# Nanobody design against a Paraburkholderia GreA/GreB family elongation factor

Target sequence: MRKKIRYLTELDVARLEKSASEPGAPPSREALLDELLDSAEIVEGAQIAANVVTMNSRVTLVDEGSGGSLTWTVVYPQHADIGAGRLNVFSPAGLALLGAKRGDTVRFTPPGGSTQTLKIEKVLFQPEAAGDLAL

Starting nanobody, numbered sequentially along the chain: DVQLVESGGGLVQPGGSLRLSCAASGDISSINAMGWYRQAPGKQRELVATIFDDGGTLYADSVKGRFTISRDNAKNTVYLQMNSLRPEDTAVYYCNAFRIDDNDRPLHYWGQGTLVTVSS

Here is the predicted structure of the unmutated complex.
């Protein structure tokens, strides 16, 4: 059974590689990024479908069991603030979302927590679809 | 359909301030984001600031700390407060409304644009 293909832009990949290799970055980030890239298709930002979660995308997620709803923006680590809904891309949730599509179900296990299963219900904002390819 | 009407552009000296307004009307209940883009002569249109329906905001790095986007939901109006203006902020500023529809298609609605000139 194949893993779902993730769709990443060249710009996002380049920036993620730089972020993962920064001095002081946890060494696990490079390994996590390599695992993501093993199942990724690289797409030009002007060609990526608007239903794909890219860096700085804002998405609505639904827990299918409880019906609870969340809104997150997937961001680079320096901009993370989970209380404001800005999700670090290298977190378990962030890596589960990046490159996935609206309608996908993602699973992740937070540190010290139980596995969460969420459906990506809407992409509210994607920089590429909004025409901001440098964001 | 969505109609956007900008106002507030003009000529200002470096270091000055302007406030842009964008009144939205029509079928606005489905809009995911509103914001401001700008286009200087010979350059591509670029995002300046975005405000989401829950009040979250996003700014271009070039304007962080100087520009503030806000929204008055009762008036369906989005504002851009521009402080500490520089000559490089000279551009036509466009109001934008953005949604992704049920078929995953991005939809943009644009105002007519308002000119901001920062010059001594």
């Amino acid at each position: 059974m194949r893993k779902k293909i993730r769709y990443l832009t060249e710009l996002d990949v380049a920036r993620l590689e730089k972020s993962a290799s920064e001095p002081g970055a946890p060494p696990s980030r490079e390994a996590l990024l390599d695992e993501l890239l093993d199942s990724a298709e690289i797409v030009e930002g002007a060609q990526i479908a608007a239903n794909v979660v890219t860096m700085n995308s804002r998405v609505t997620l639904v827990d299918e069991g409880s019906g609870g709803s969340l809104t997150w923006t997937v961001v680079y680590p320096q901009h993370a603030d989970i209380g404001a809904g800005r999700l670090n891309v290298f977190s378990p949730a962030g890596l589960a979302l990046l490159g996935a599509k609206r309608g996908d179900t993602v699973r992740f296990t937070p540190p010290g927590g139980s596995t969460q299963t969420l459906k990506i219900e809407k992409v509210l904002f994607q920089p590429e679809a909004a025409g901001d390819l440098a964001l | 359909d969505v109609q956007l009407v900008e106002s507030g552009g003009g000529l200002v000296q470096p270091g000055g301030s302007l406030r842009l307004s964008c009144a939205a009307s029509g079928d606005i209940s489905s809009i995911n984001a509103m914001g401001w883009y700008r286009q200087a002569p010979g350059k591509q249109r670029e995002l300046v600031a975005t405000i989401f329906d829950d009040g979250g905001t996003l700014y271009a790095d070039s304007v962080k700390g100087r520009f503030t986007i806000s929204r008055d939901n009762a008036k369906n109006t989005v504002y851009l407060q521009m402080n500490s203006l520089r000559p490089e902020d000279t551009a036509v500023y466009y109001c934008n409304a953005f949604r992704i529809d049920d078929n995953d298609r991005p939809l943009h609605y644009w105002g007519q644009g308002t000119l901001v000139t920062v010059s001594s």

All structures and changes in binding described here are computed predictions, not measurements.

## CDR loops along the target's strands and helix

Step 1 applies N32D and P106D to the starting design, the initial reference, and greatly reduces predicted binding. In the reference, CDR1's Asn32 rests on target Leu124, and CDR3's Pro106 sits against target Ala50 and Ala129. The variant has no reliable pose. A carboxylate between two alanines is a plausible liability, but the mutations are not separated here.

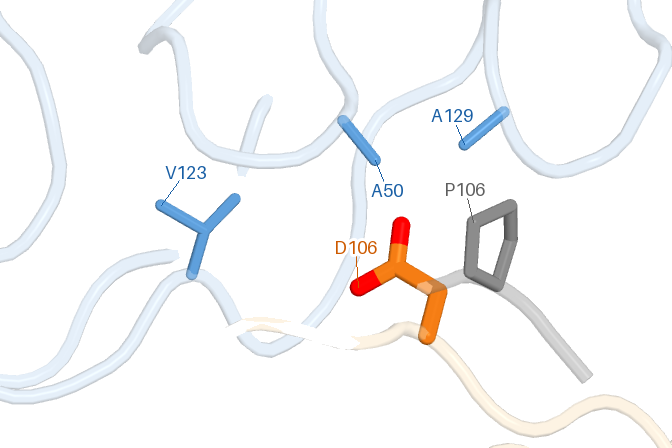
P106D near target Ala50, Val123 and Ala129, with the old side chain gray, the new one orange and target residues blue. Only one of the repeated predictions is pictured each time, with dashes for its possible hydrogen bonds; only those that persist from model to model count as bonds in the text.

In step 2, with F52V, F98Y, I100E and D104H, predicted binding is far weaker than for the reference. Binder Phe52 and Phe98 ordinarily share target Phe125, while binder Ile100 touches target Val123 and binder Asp104 pairs with target Arg102. No dependable pose emerges, perhaps because hydrophobic packing and a salt bridge are disturbed together.

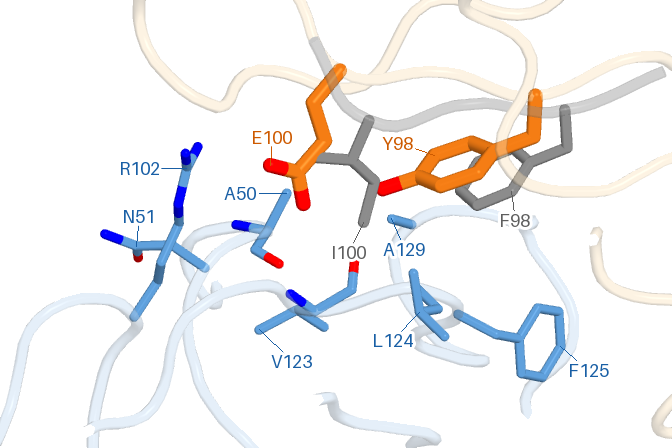
F98Y and I100E, with target residues including Val123, Phe125 and Ala129.

Step 3 introduces P106W, and modelled binding deteriorates. The variant cannot be placed with confidence. The space that proline occupies beside target Ala50 and Ala129 probably cannot take an indole ring.

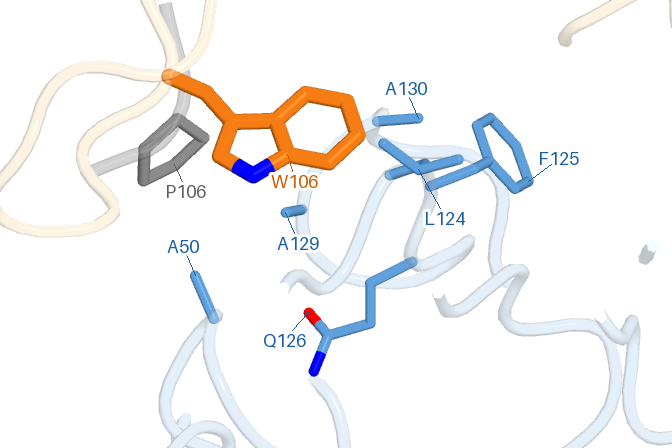
P106W near target Ala50, Ala129 and Ala130.

In step 4, the F52Y variant is predicted to perform on par with the reference. CDR2's Phe52 lies against target Arg58 and Phe125, and tyrosine keeps only the Phe125 contact. Binder Ile100 gains contact with Phe125 as binder Leu58 loses it, and binder Tyr37 drops its hydrogen bond to the target Ala130 backbone. The reference keeps phenylalanine.

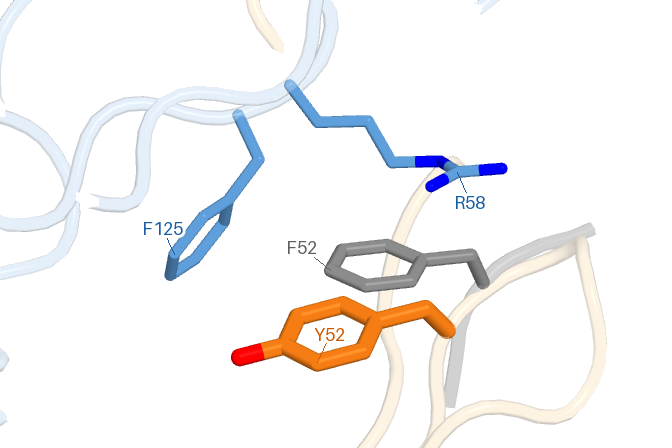
F52Y beside target Arg58 and Phe125.

Step 5 tests D54N with P106S, and the computed verdict is a loss. The salt bridge from CDR2's Asp54 to target Arg58 becomes a neutral hydrogen bond. Binder Ser106 only grazes target Ala129, where proline meets both alanines. Either the missing charge or the thinner packing could be responsible.

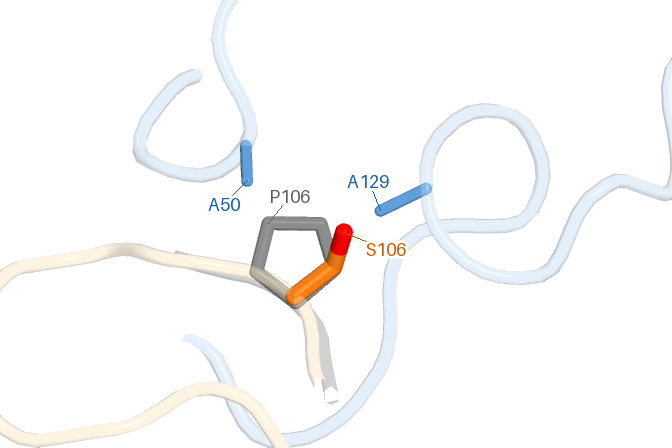
P106S near target Ala50 and Ala129.

## CDR1 and the flanks of CDR3

Step 6 changes the binder by N32D and M34R, and predicted binding is enhanced. Binder Asp32 keeps asparagine's contact with target Leu124 and adds a salt bridge to target Lys122. Binder position 34 has no lasting target contact before or after. The new charge pair is the likelier explanation, though it is not isolated, and the result casts suspicion on P106D in step 1. Both mutations enter the reference.

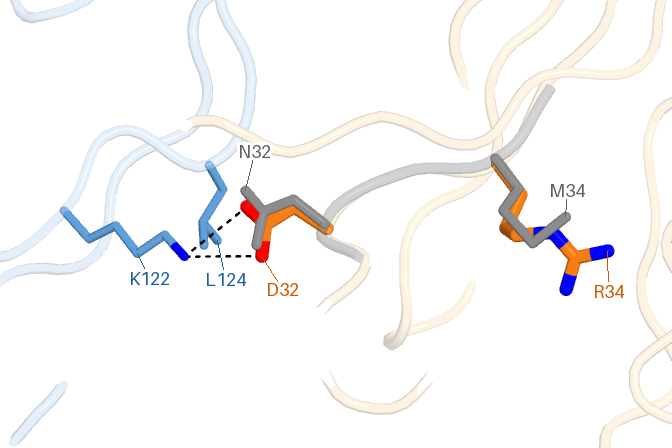
N32D and M34R, with target Lys122 and Leu124.

Step 7, H108N, greatly improves predicted binding. Like histidine, CDR3's new asparagine hydrogen-bonds to the backbone of target Ala129 and leans on Ala130. The gains appear elsewhere: binder Ala33 reaches target Phe125, and framework Tyr37 meets target Gly131 and Asp132. The smaller side chain may let the binder settle closer while preserving the hydrogen bond. Asn108 is carried forward.

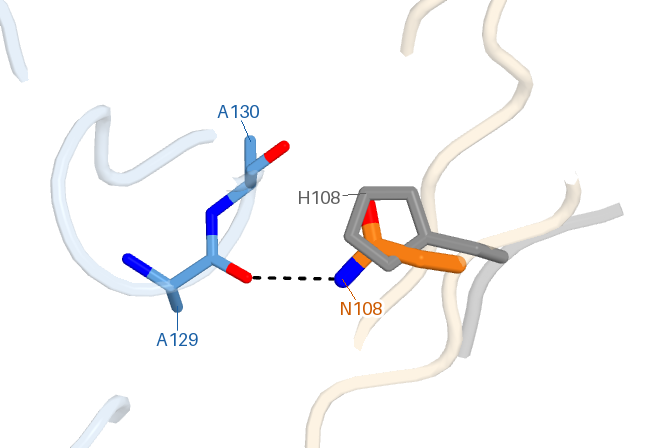
H108N beside target Ala129 and Ala130.

In step 8, with I28L, R99Y, N103D and L107I, predicted binding is stronger than for the reference. None of these positions, in CDR1 and CDR3, touches the target consistently before or after, so contacts do not explain the gain. An effect on loop shape or overall charge is possible. All four mutations join the reference.

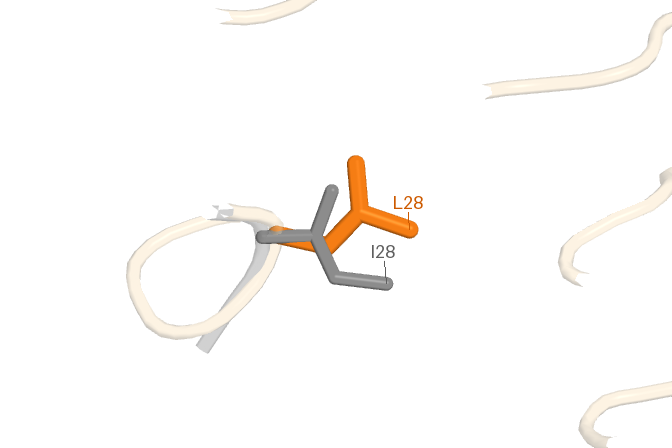
I28L, with no target residue near enough to draw.

Step 9 introduces D32E, and modelled binding is essentially unchanged. Glutamate keeps both the salt bridge to target Lys122 and the packing against target Leu124, suggesting that either length of acid fits. Asp32 stays.

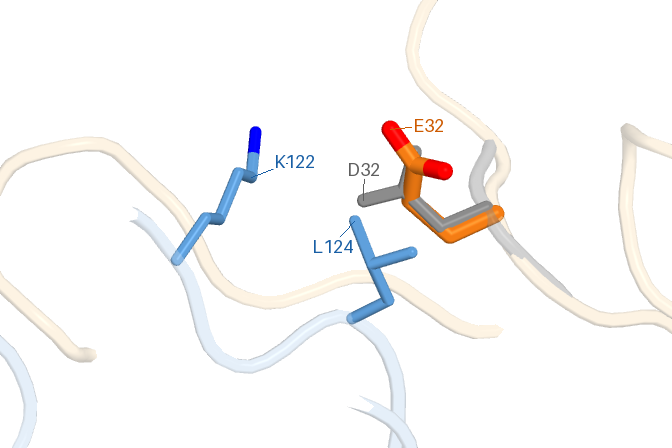
D32E beside target Lys122 and Leu124.

## Around target Phe125

In step 10, the variant with D32I, F52M, L58R and N108V is predicted to perform far worse than the reference. Binder Ile32 still touches target Leu124 but cannot pair with Lys122. Binder Met52 keeps target Phe125 and loses Arg58, while the binder's own Arg58 leaves target Asn56 and Phe125 for Leu135. Binder Val108, lacking a polar side chain, no longer holds the target's Ala129–Ala130 helix.

The pose shifts, and the framework loses contacts along target Ala130 to Asp132. New salt bridges, from binder Asp53 and Asp102 to target Arg58 and Lys122 respectively, evidently do not compensate. No single mutation can be blamed.

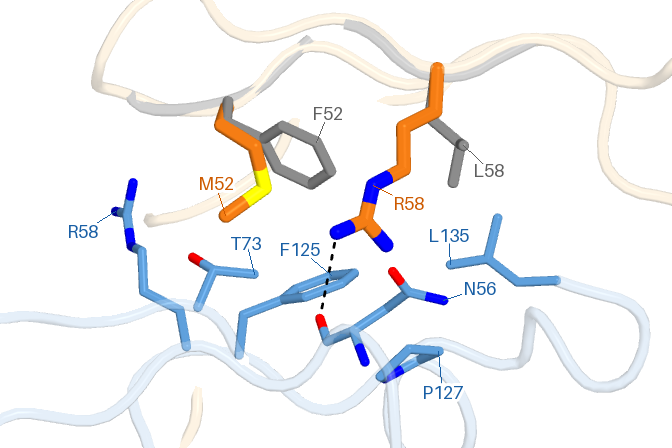
L58R and F52M, with the old binder overlaid on the new pose, near target Asn56, Arg58, Phe125 and Leu135.

Step 11 tests F98Y alone, and the computed verdict is a loss. In CDR3, tyrosine meets the same target residues as phenylalanine: Phe125, Ala129 and Ala130. However, binder Ile100 moves from target Val123 to Lys122, binder Tyr37 loses target Asp132, and binder Arg45 loses its hydrogen bond to the target Gly131 backbone. The added hydroxyl may fit this nonpolar site poorly and displace its neighbours.

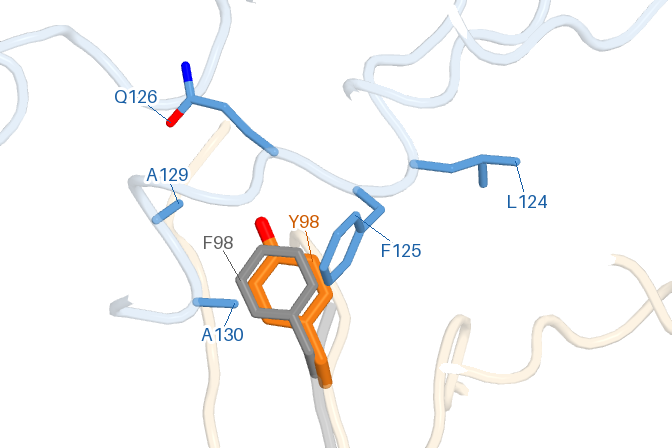
F98Y near target Phe125, Ala129 and Ala130.

Step 12 changes the binder by A33R, and predicted binding is severely impaired. Arginine in CDR1 still touches target Phe125, but binder Thr50 no longer does. Binder Tyr37 loses target Ala130 and binder Arg45 again loses its bond to target Gly131, while binder Leu47 picks up target Leu135. A long, charged side chain probably crowds a space suited to a methyl group.

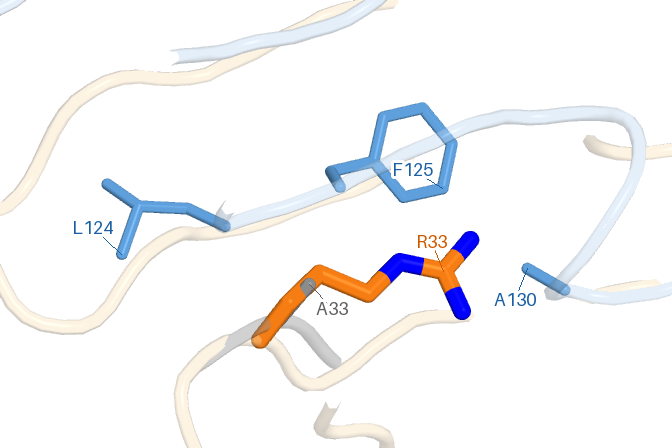
A33R near target Leu124, Phe125 and Ala130.

Step 13 combines D32T, A33G, I100L and P106V, which sharply reduces predicted binding. The mutations remove the charge facing target Lys122 and the methyl on target Phe125, and reshape the side chains against target Ala50, Val123 and Ala129. With no trustworthy pose, their separate effects remain unknown.

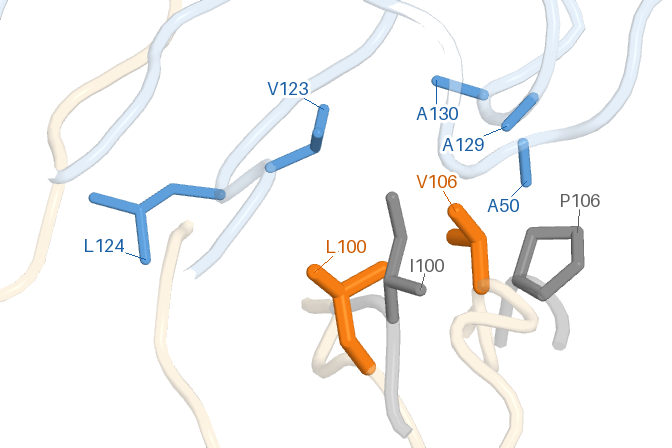
I100L and P106V near target Ala50, Val123 and Ala129.

Step 14 tries F52Y on the current reference, and predicted binding stays level. This time tyrosine retains contact with both target Arg58 and Phe125. Position 52 appears to have room for a hydroxyl without profiting from it, and Phe52 stays.

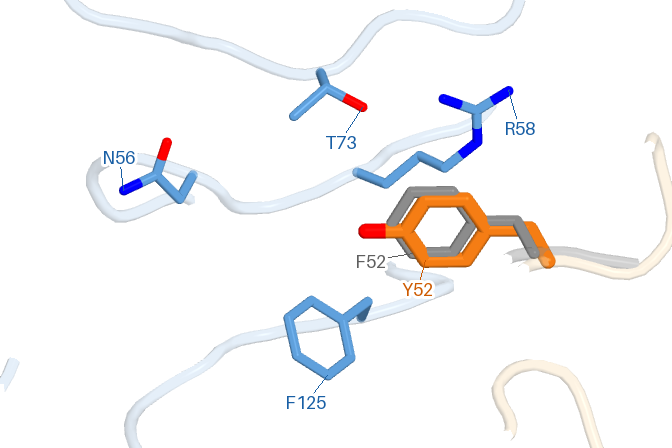
F52Y among target Asn56, Arg58, Thr73 and Phe125.

## CDR3 at the target's loops

Step 15 introduces P106A, and modelled binding holds about steady. Alanine keeps target Ala129 but gives up Ala50, while framework Arg45 gains contact with target Leu133. Set against the tryptophan result, this suggests that a compact side chain matters more than the proline ring itself. The reference retains Pro106.

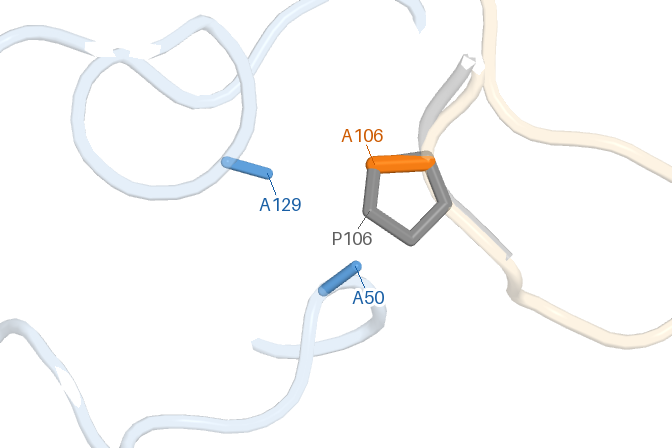
P106A near target Ala50 and Ala129.

In step 16, the variant with F52L and D104E is predicted to perform far worse than the reference. Binder Glu104 preserves aspartate's hydrogen bond to target Asn51 and salt bridge to Arg102, and also packs against that arginine. Binder Leu52 keeps target Phe125 but loses Arg58, which binder Asp54 now lies against.

The pose shifts, breaking the links from binder Asp32, Arg45 and Asp61 to target Lys122, Gly131 and His79 respectively. Either the missing ring or the longer acid could move the binder.

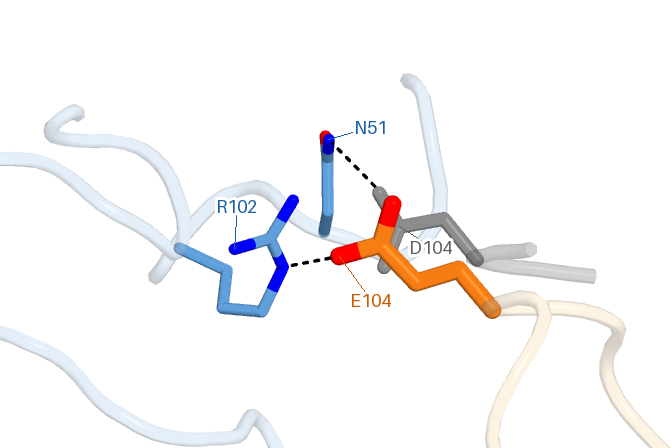
D104E beside target Asn51 and Arg102.

Step 17 tests G56S, L58Y, F98R and D104E, and the computed verdict is a large loss. In the reference, binder Gly56 only brushes target Arg58, while binder Leu58 and Phe98 flank target Phe125 and binder Asp104 engages target Asn51 and Arg102. The variant yields no credible pose. Placing arginine in the nonpolar site of Phe98 is a likely problem, but the other mutations may contribute.

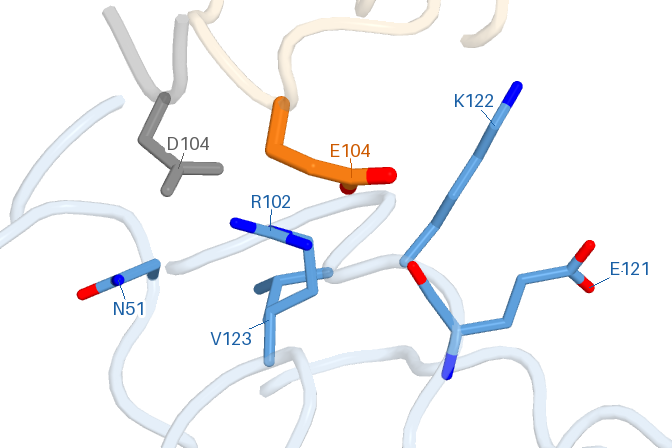
D104E with target residues including Asn51, Arg102 and Lys122.

## What this target wants

The best design is the reference from step 8, carrying I28L, N32D, M34R, R99Y, N103D, L107I and H108N. Its interface is modelled with confidence, and its predicted binding is far better than that of the start.

Final sequence: DVQLVESGGGLVQPGGSLRLSCAASGDLSSIDARGWYRQAPGKQRELVATIFDDGGTLYADSVKGRFTISRDNAKNTVYLQMNSLRPEDTAVYYCNAFYIDDDDRPINYWGQGTLVTVSS

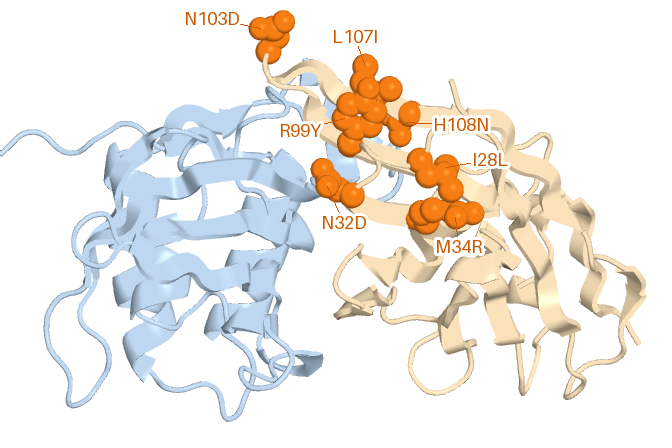
The final complex, with the target pale blue, the binder pale orange and side chains that differ from the start as orange spheres.

The predictions favor a close, largely nonpolar fit around target Phe125, supplied by binder Ala33, Leu47, Thr50, Phe52, Leu58 and Phe98. Position 33 does better with alanine than arginine, and 98 with phenylalanine than tyrosine. Position 52 accepts either ring, while its nonaromatic replacements appear only in losing combinations.

Beside this core, the best model has binder Ile100 on target Ala50 and Val123, and the predictions favor proline or alanine at 106. They prefer asparagine to histidine at 108, where it bonds to the target Ala129 backbone. Framework Tyr37, Gln44, Arg45 and Leu47 hold the target's tail from Ala130 to Ala134, and several weaker variants loosen that hold.

Around the edge, the favored design sets acids against the target's basic residues: aspartate or glutamate at 32 for Lys122, Asp54 for Arg58, and Asp104 for Arg102, though none of these charges is removed in isolation. The predictions argue against bulk at 33 or 106, a hydroxyl at 98, and combinations that strip these charge pairs or shift the pose.